Antibody Fv mutations against a bacterial DUF3247 domain-containing protein

Target, DUF3247 domain-containing protein: MDNVTAYAALVREMDALRQAPAQALLARVDGPAQVCVLERDDGPLELEIHVRWHDAGRTALRLEGHARGGSTWSHEHLQETLVLPLKDLK

Starting Fv, numbered sequentially along each chain: VH: QVQLVQSGAEVKKPGASVKVSCKGSGYNIAYYFTHWVRQAPGQRLEWIGEILAVYDFSKYNQKFKGRVTLTVDISASTAYMELSSLRSEDTAVYYCARLFTENGKEIWGQGTLVTVSS VL: DVVMTQSPLSLPVTPGEPASISCRSSQSLLRPGDPERLNWYLQKPGQSPQLLIYGVSNRVSGVPDRFSGSGSGTDFTLKISRVEAEDVGVYYCMQGWYSPLTFGQGTKVEIK

All structures and binding outcomes here were predicted by computation, and none was measured.

1. Light-chain R37→K was made on the starting design, the first reference. The arginine had formed a salt bridge with target D30, lain against target W53 while hydrogen bonding to its backbone, and sat near the like-charged target R58. The variant ranked worse and was dropped. It gave no reliable pose, so one can only infer that lysine's smaller charged group did not replace those contacts in this background.

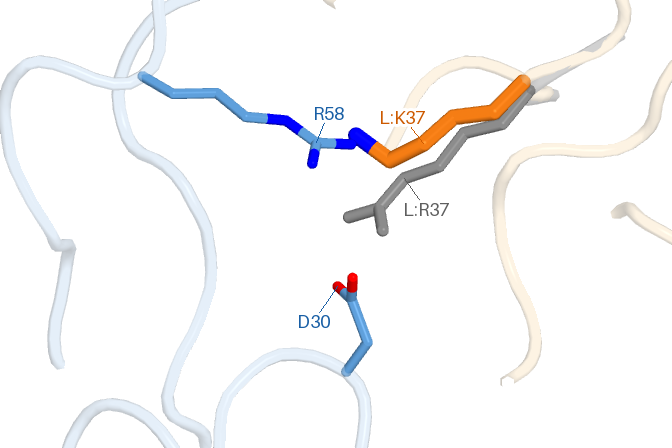
Light-chain R37→K near target D30 and R58, with the old binder laid onto the new pose, the old side chain gray, the new one orange and target residues blue. In every panel, a dashed line is a polar contact in that particular model; the text follows the consensus of the predictions, so the two can differ.

2. Heavy-chain F57→H changed a CDR-H2 ring that had rested on target L26 and A27. The mutation was predicted to impair binding, and the reference stayed. The complex could not be modelled with confidence, but a smaller, more polar ring plausibly suited this hydrophobic stretch of helix less well.

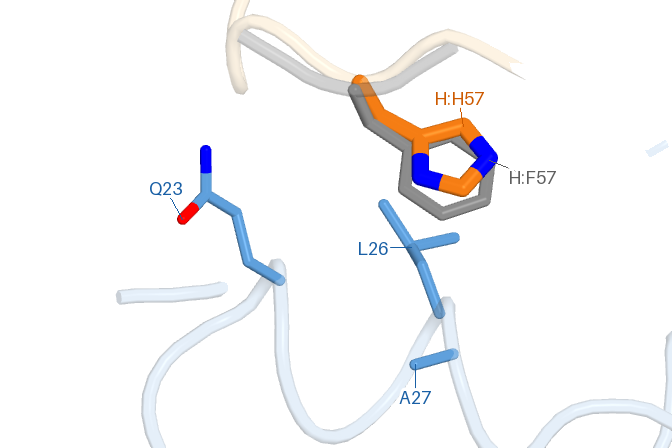
Heavy-chain F57→H beside target Q23, L26 and A27.

3. Heavy-chain T101→D and E102→N came together in CDR-H3. The threonine had only grazed target A56 and G57, while the glutamate had sat close to another acid, target D55. The pair ranked far better and became the reference. Heavy-chain D101 remained marginal, but heavy-chain N102 packed against target D55 and hydrogen bonded to it and to the backbone of target A56 and G57. Trading charge repulsion for a neutral amide that both donates and accepts hydrogen bonds was a likely explanation, although this step did not separate the mutations.

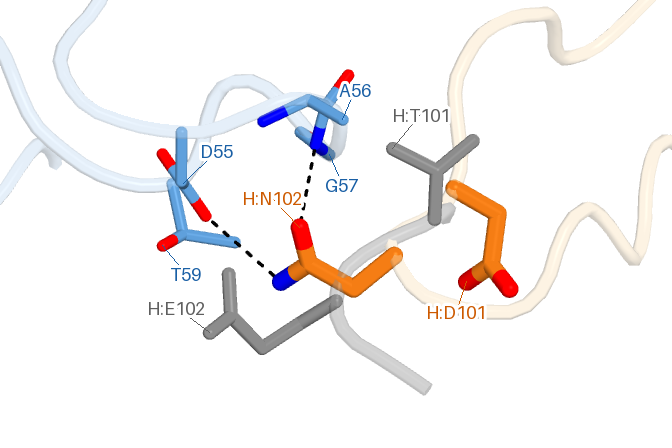
Heavy-chain T101→D and E102→N with target D55, A56, G57 and T59.

4. Heavy-chain V54→L lengthened a CDR-H2 residue that had made no consistent contact with the target. It ranked better and was carried forward. The leucine only brushed target K87, too little to explain the gain.

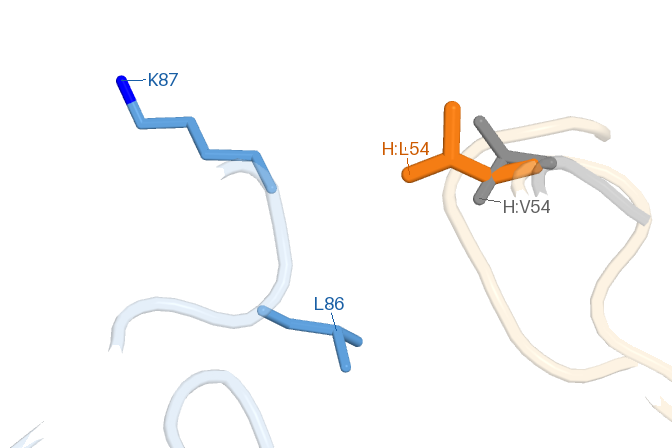
Heavy-chain V54→L near target L86 and K87.

5. Heavy-chain F100→Q and N102→D replaced a ring lying against target R58 and the amide bonded to target D55, A56 and G57. Together they were predicted to impair binding severely, and neither was kept. No trustworthy pose emerged. Losing the aromatic surface and returning an acid to the neighbourhood of target D55 could each have contributed.

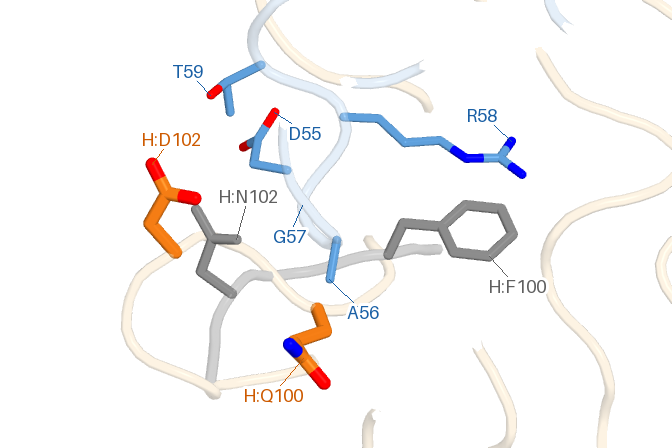
Heavy-chain F100→Q and N102→D along target residues D55 to T59.

6. Light-chain R37→K was combined with light-chain W97→L. In the reference, the arginine had paired with target D30 and bonded to the target W53 backbone, close to target R58, and the tryptophan had packed against target D30 and R52. This variant ranked better, so both mutations entered the reference. The lysine made only glancing contact with target R58, and the leucine kept the packing on target D30. Less repulsion or less bulk may have helped. Since the lysine alone had ranked worse in step 1, its effect may have depended on the leucine or the heavy-chain changes, or the leucine may have outweighed its cost.

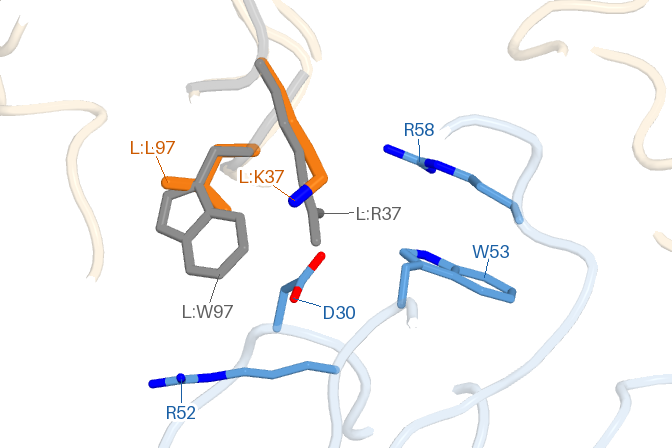
Light-chain R37→K and W97→L with target D30, R52, W53 and R58.

7. Heavy-chain F100→P replaced the CDR-H3 ring that had leaned on target R58. The result ranked far worse, and phenylalanine stayed. With no dependable pose to inspect, likely causes were the lost packing and the restriction proline places on a loop's backbone.

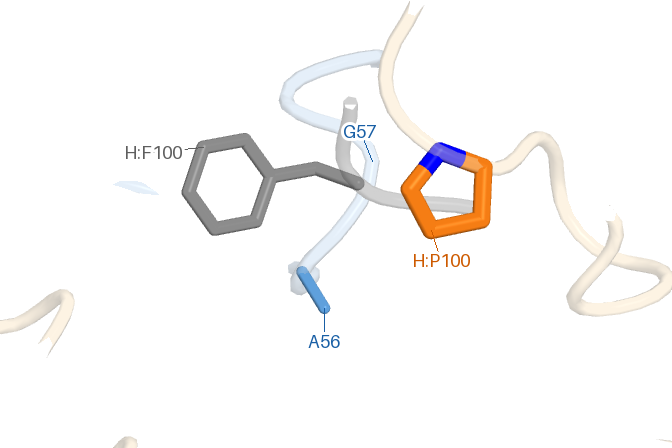
Heavy-chain F100→P near target A56 and G57, with the old binder overlaid on the new pose.

8. Heavy-chain L52→I and light-chain L97→F altered leucines that had packed against target L86 and D30, respectively. A large loss of binding was predicted, and both leucines were retained. The binder could not be placed reliably. Isoleucine's branching near the backbone or phenylalanine's rigid ring may have fitted poorly, though size alone was a weak explanation at a light-chain position that had accommodated tryptophan.

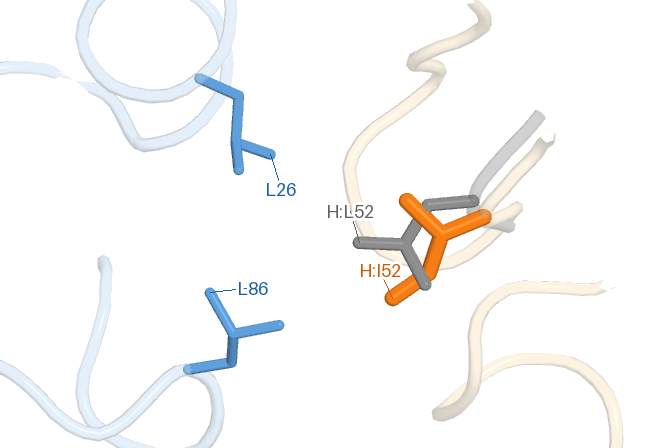
Heavy-chain L52→I beside target L26 and L86.

9. Heavy-chain Y55→R was paired with light-chain D34→E. The tyrosine had nestled among target A22, L26, L86 and L89, with a backbone hydrogen bond to target Q23 and further bonds to the backbone of target L86, K87 and L89. The aspartate had formed salt bridges with target R52 and R62, near target E64. The pair ranked far worse and was discarded. The new arginine kept much of the tyrosine's network but lost the target Q23 bond and L86 packing. The glutamate held target R52, lost R62 and lay near both D30 and E64. Neighbouring contacts also shifted, with heavy-chain L54 replacing L52 against target L86. A charge in a hydrophobic site, a misplaced acid, or both could have been responsible.

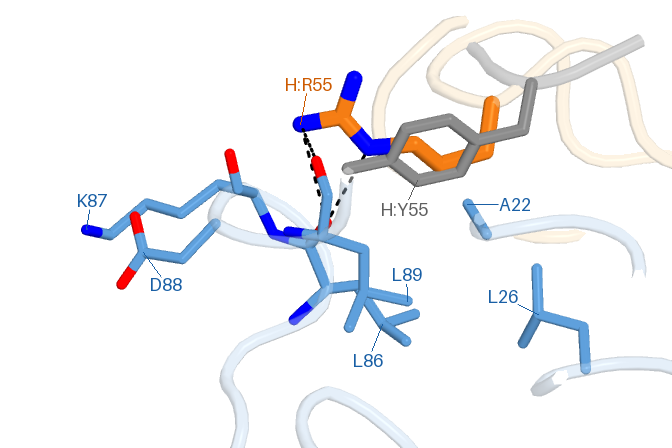
Heavy-chain Y55→R among target A22, L26, L86, K87 and L89.

10. Heavy-chain N102→S shortened the residue that had hydrogen bonded to target D55 and the backbone of target A56 and G57. It ranked worse, leaving the reference unchanged. Serine only skimmed target D55 and G57, and light-chain L97 lost its packing on target D30. This single mutation suggested that the amide's reach and hydrogen bonds mattered, beyond simply avoiding a negative charge.

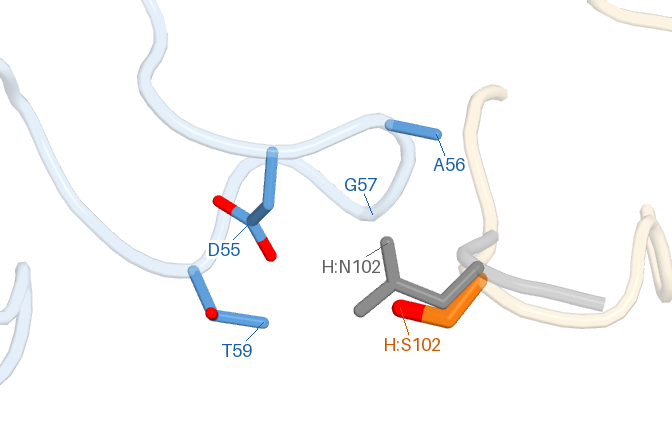
Heavy-chain N102→S with target D55, A56, G57 and T59.

11. Heavy-chain Y55→F and D56→Y changed adjacent residues that had each made a backbone hydrogen bond to target Q23. Heavy-chain Y55 had also bonded to the backbone of target L86, K87 and L89. The combination was predicted to impair binding and was set aside. Both target Q23 bonds survived, and phenylalanine still lay against target A22, L26 and L89, but the other backbone bonds disappeared, as did packing on target L86 by heavy-chain positions 52 and 55. Light-chain G33 gained a backbone bond to target R62. The missing hydroxyl was a plausible cause, though it was not tested alone.

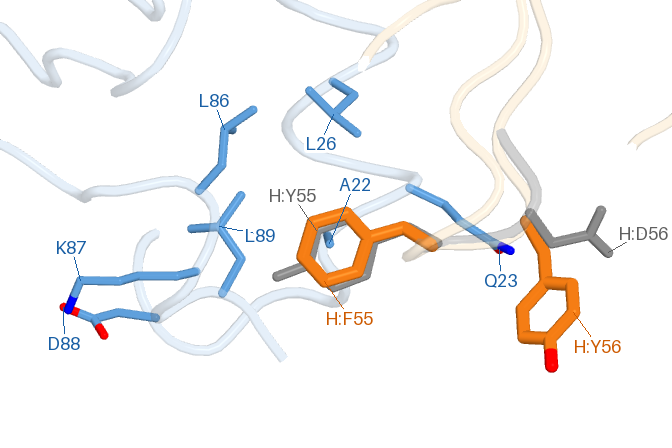
Heavy-chain Y55→F and D56→Y near target A22, Q23, L26 and L86 to L89.

12. Light-chain R31→W replaced a CDR-L1 arginine that had formed a salt bridge with target D30 and lain against target R52 despite their like charges. The variant ranked far worse and was not kept. Its pose was uncertain, but a bulky neutral ring could not have supplied the salt bridge, which may have accounted for the drop.

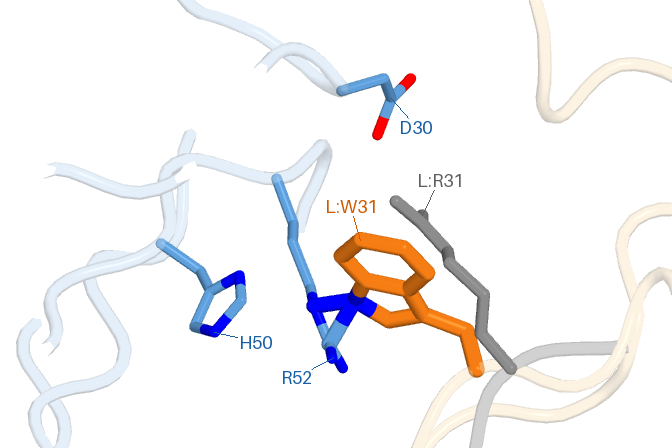
Light-chain R31→W beside target D30, H50 and R52.

13. Heavy-chain E50→T changed a CDR-H2 residue with no persistent target contact. The mutation was predicted to impair binding greatly, so glutamate remained. No convincing pose was obtained, and the interface contacts offered no explanation.

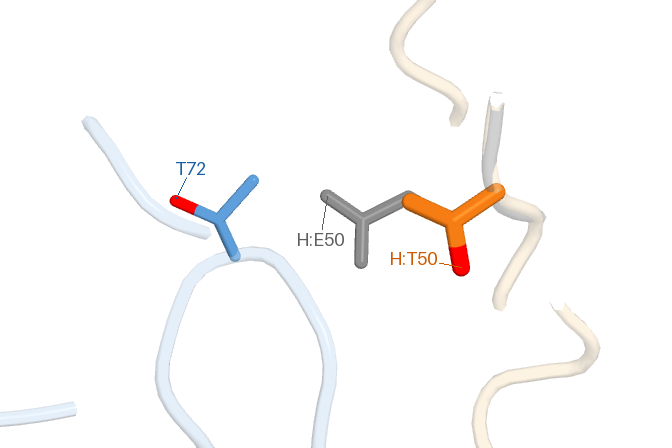
Heavy-chain E50→T and target T72, with the old binder superimposed on the new pose.

14. Heavy-chain Y55→F came with heavy-chain D101→Y. The original tyrosine had linked the target helix at A22 and L26 to the target loop at L86 to L89, while the aspartate had scarcely reached target A56 and G57. This pair ranked far worse and was dropped, with no reliable pose. The fall exceeded that in step 11, hinting that a large ring at heavy-chain position 101 added to the cost of the lost hydroxyl, but neither mutation was isolated.

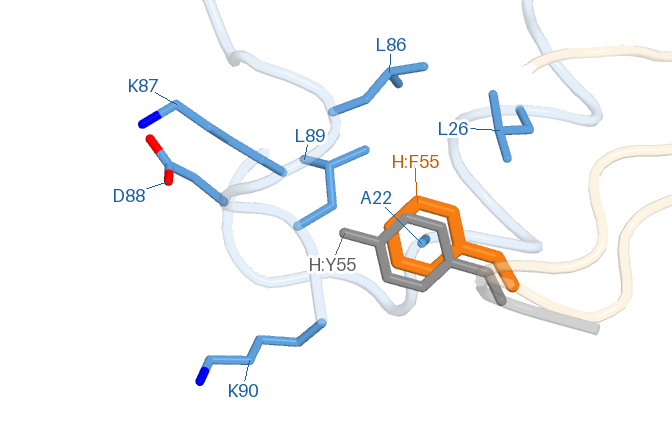
Heavy-chain Y55→F among target A22, L26 and L86 to K90.

15. Heavy-chain L52→P replaced the leucine that had rested on target L86. Proline ranked far worse, and the reference stood. Modelling did not settle on a pose. Besides shortening the side chain, proline may have distorted the loop carrying heavy-chain Y55 and F57.

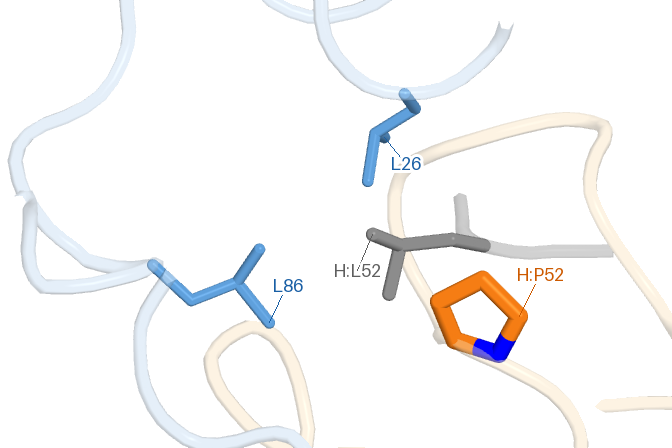
Heavy-chain L52→P near target L26 and L86.

16. Heavy-chain E50→G removed a side chain that had no lasting hold on the target. It was predicted to impair binding sharply and was rejected. As with threonine, the pose was unresolved. The two results suggested that this glutamate supported the Fv's own structure, although the target contacts could not show that.

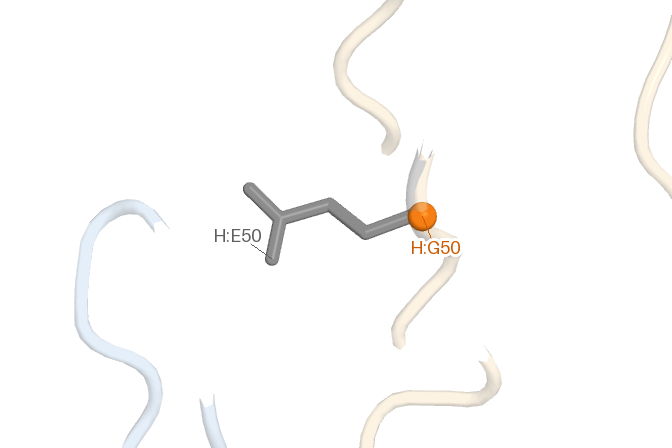
Heavy-chain E50→G, with the old binder laid onto the new pose and no target residue close enough to draw.

17. Heavy-chain D101→A and N102→D altered the aspartate at the fringe of target A56 and G57 and the asparagine bonded to both of them and to target D55. The variant ranked worse and did not replace the reference. Alanine remained peripheral, while the new aspartate kept only the target G57 backbone bond and sat near the like-charged target D55. Light-chain L97 also lost its packing on target D30, and light-chain D34 came close to that acid. Renewed repulsion at target D55 fitted steps 3 and 5, although the alanine could have contributed.

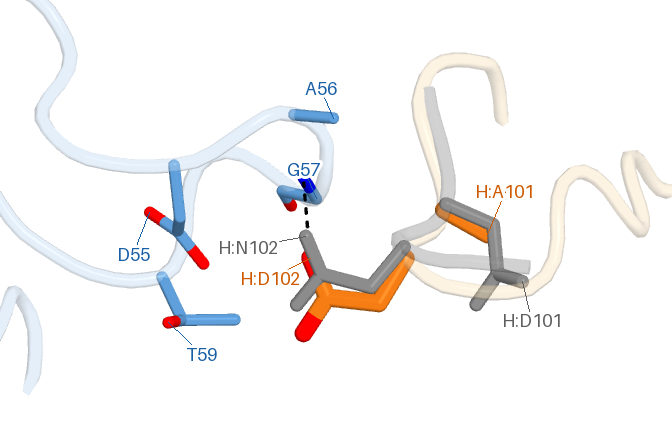
Heavy-chain D101→A and N102→D with target D55, A56, G57 and T59.

The best design was the reference from step 6, carrying heavy-chain V54→L, T101→D and E102→N with light-chain R37→K and W97→L. It ranked far better than the start, and its interface was predicted with confidence.

Final Fv: VH: QVQLVQSGAEVKKPGASVKVSCKGSGYNIAYYFTHWVRQAPGQRLEWIGEILALYDFSKYNQKFKGRVTLTVDISASTAYMELSSLRSEDTAVYYCARLFDNNGKEIWGQGTLVTVSS VL: DVVMTQSPLSLPVTPGEPASISCRSSQSLLRPGDPEKLNWYLQKPGQSPQLLIYGVSNRVSGVPDRFSGSGSGTDFTLKISRVEAEDVGVYYCMQGLYSPLTFGQGTKVEIK

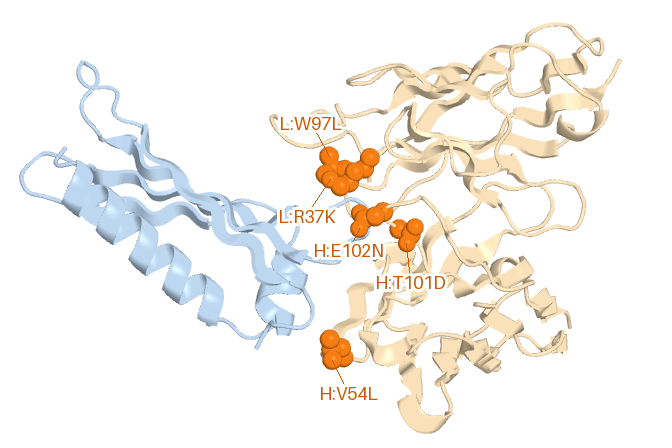
The whole final complex, with the target pale blue, the binder pale orange and side chains that differ from the start as orange spheres.

Against the target's hydrophobic patch, the predictions favored aromatic and aliphatic side chains in CDR-H2. Heavy-chain Y55 offered a ring for target A22, L26, L86 and L89 and a hydroxyl for the nearby backbone, flanked by heavy-chain F57 on target L26 and A27 and heavy-chain L52 on target L86. Leucine was preferred to valine at heavy-chain position 54 for unclear reasons. At the target loop from D55 to R58, the favored partners were a neutral amide at heavy-chain position 102 and phenylalanine at position 100. Heavy-chain F33 lay against target W53 but was never varied.

On the charged side of the site, the predictions favored complementary charges, with light-chain R31 facing target D30 and light-chain D34 reaching target R52 and R62. Light-chain K37 and L97 were supported only as a pair. The changes to avoid, some seen only in combination, were an acid near target D55, polar or charged replacements for the CDR-H2 rings, loss of the heavy-chain Y55 hydroxyl, tryptophan at light-chain position 31, proline at heavy-chain position 52 or 100, and replacement of heavy-chain E50, even though it made no steady contact with the target.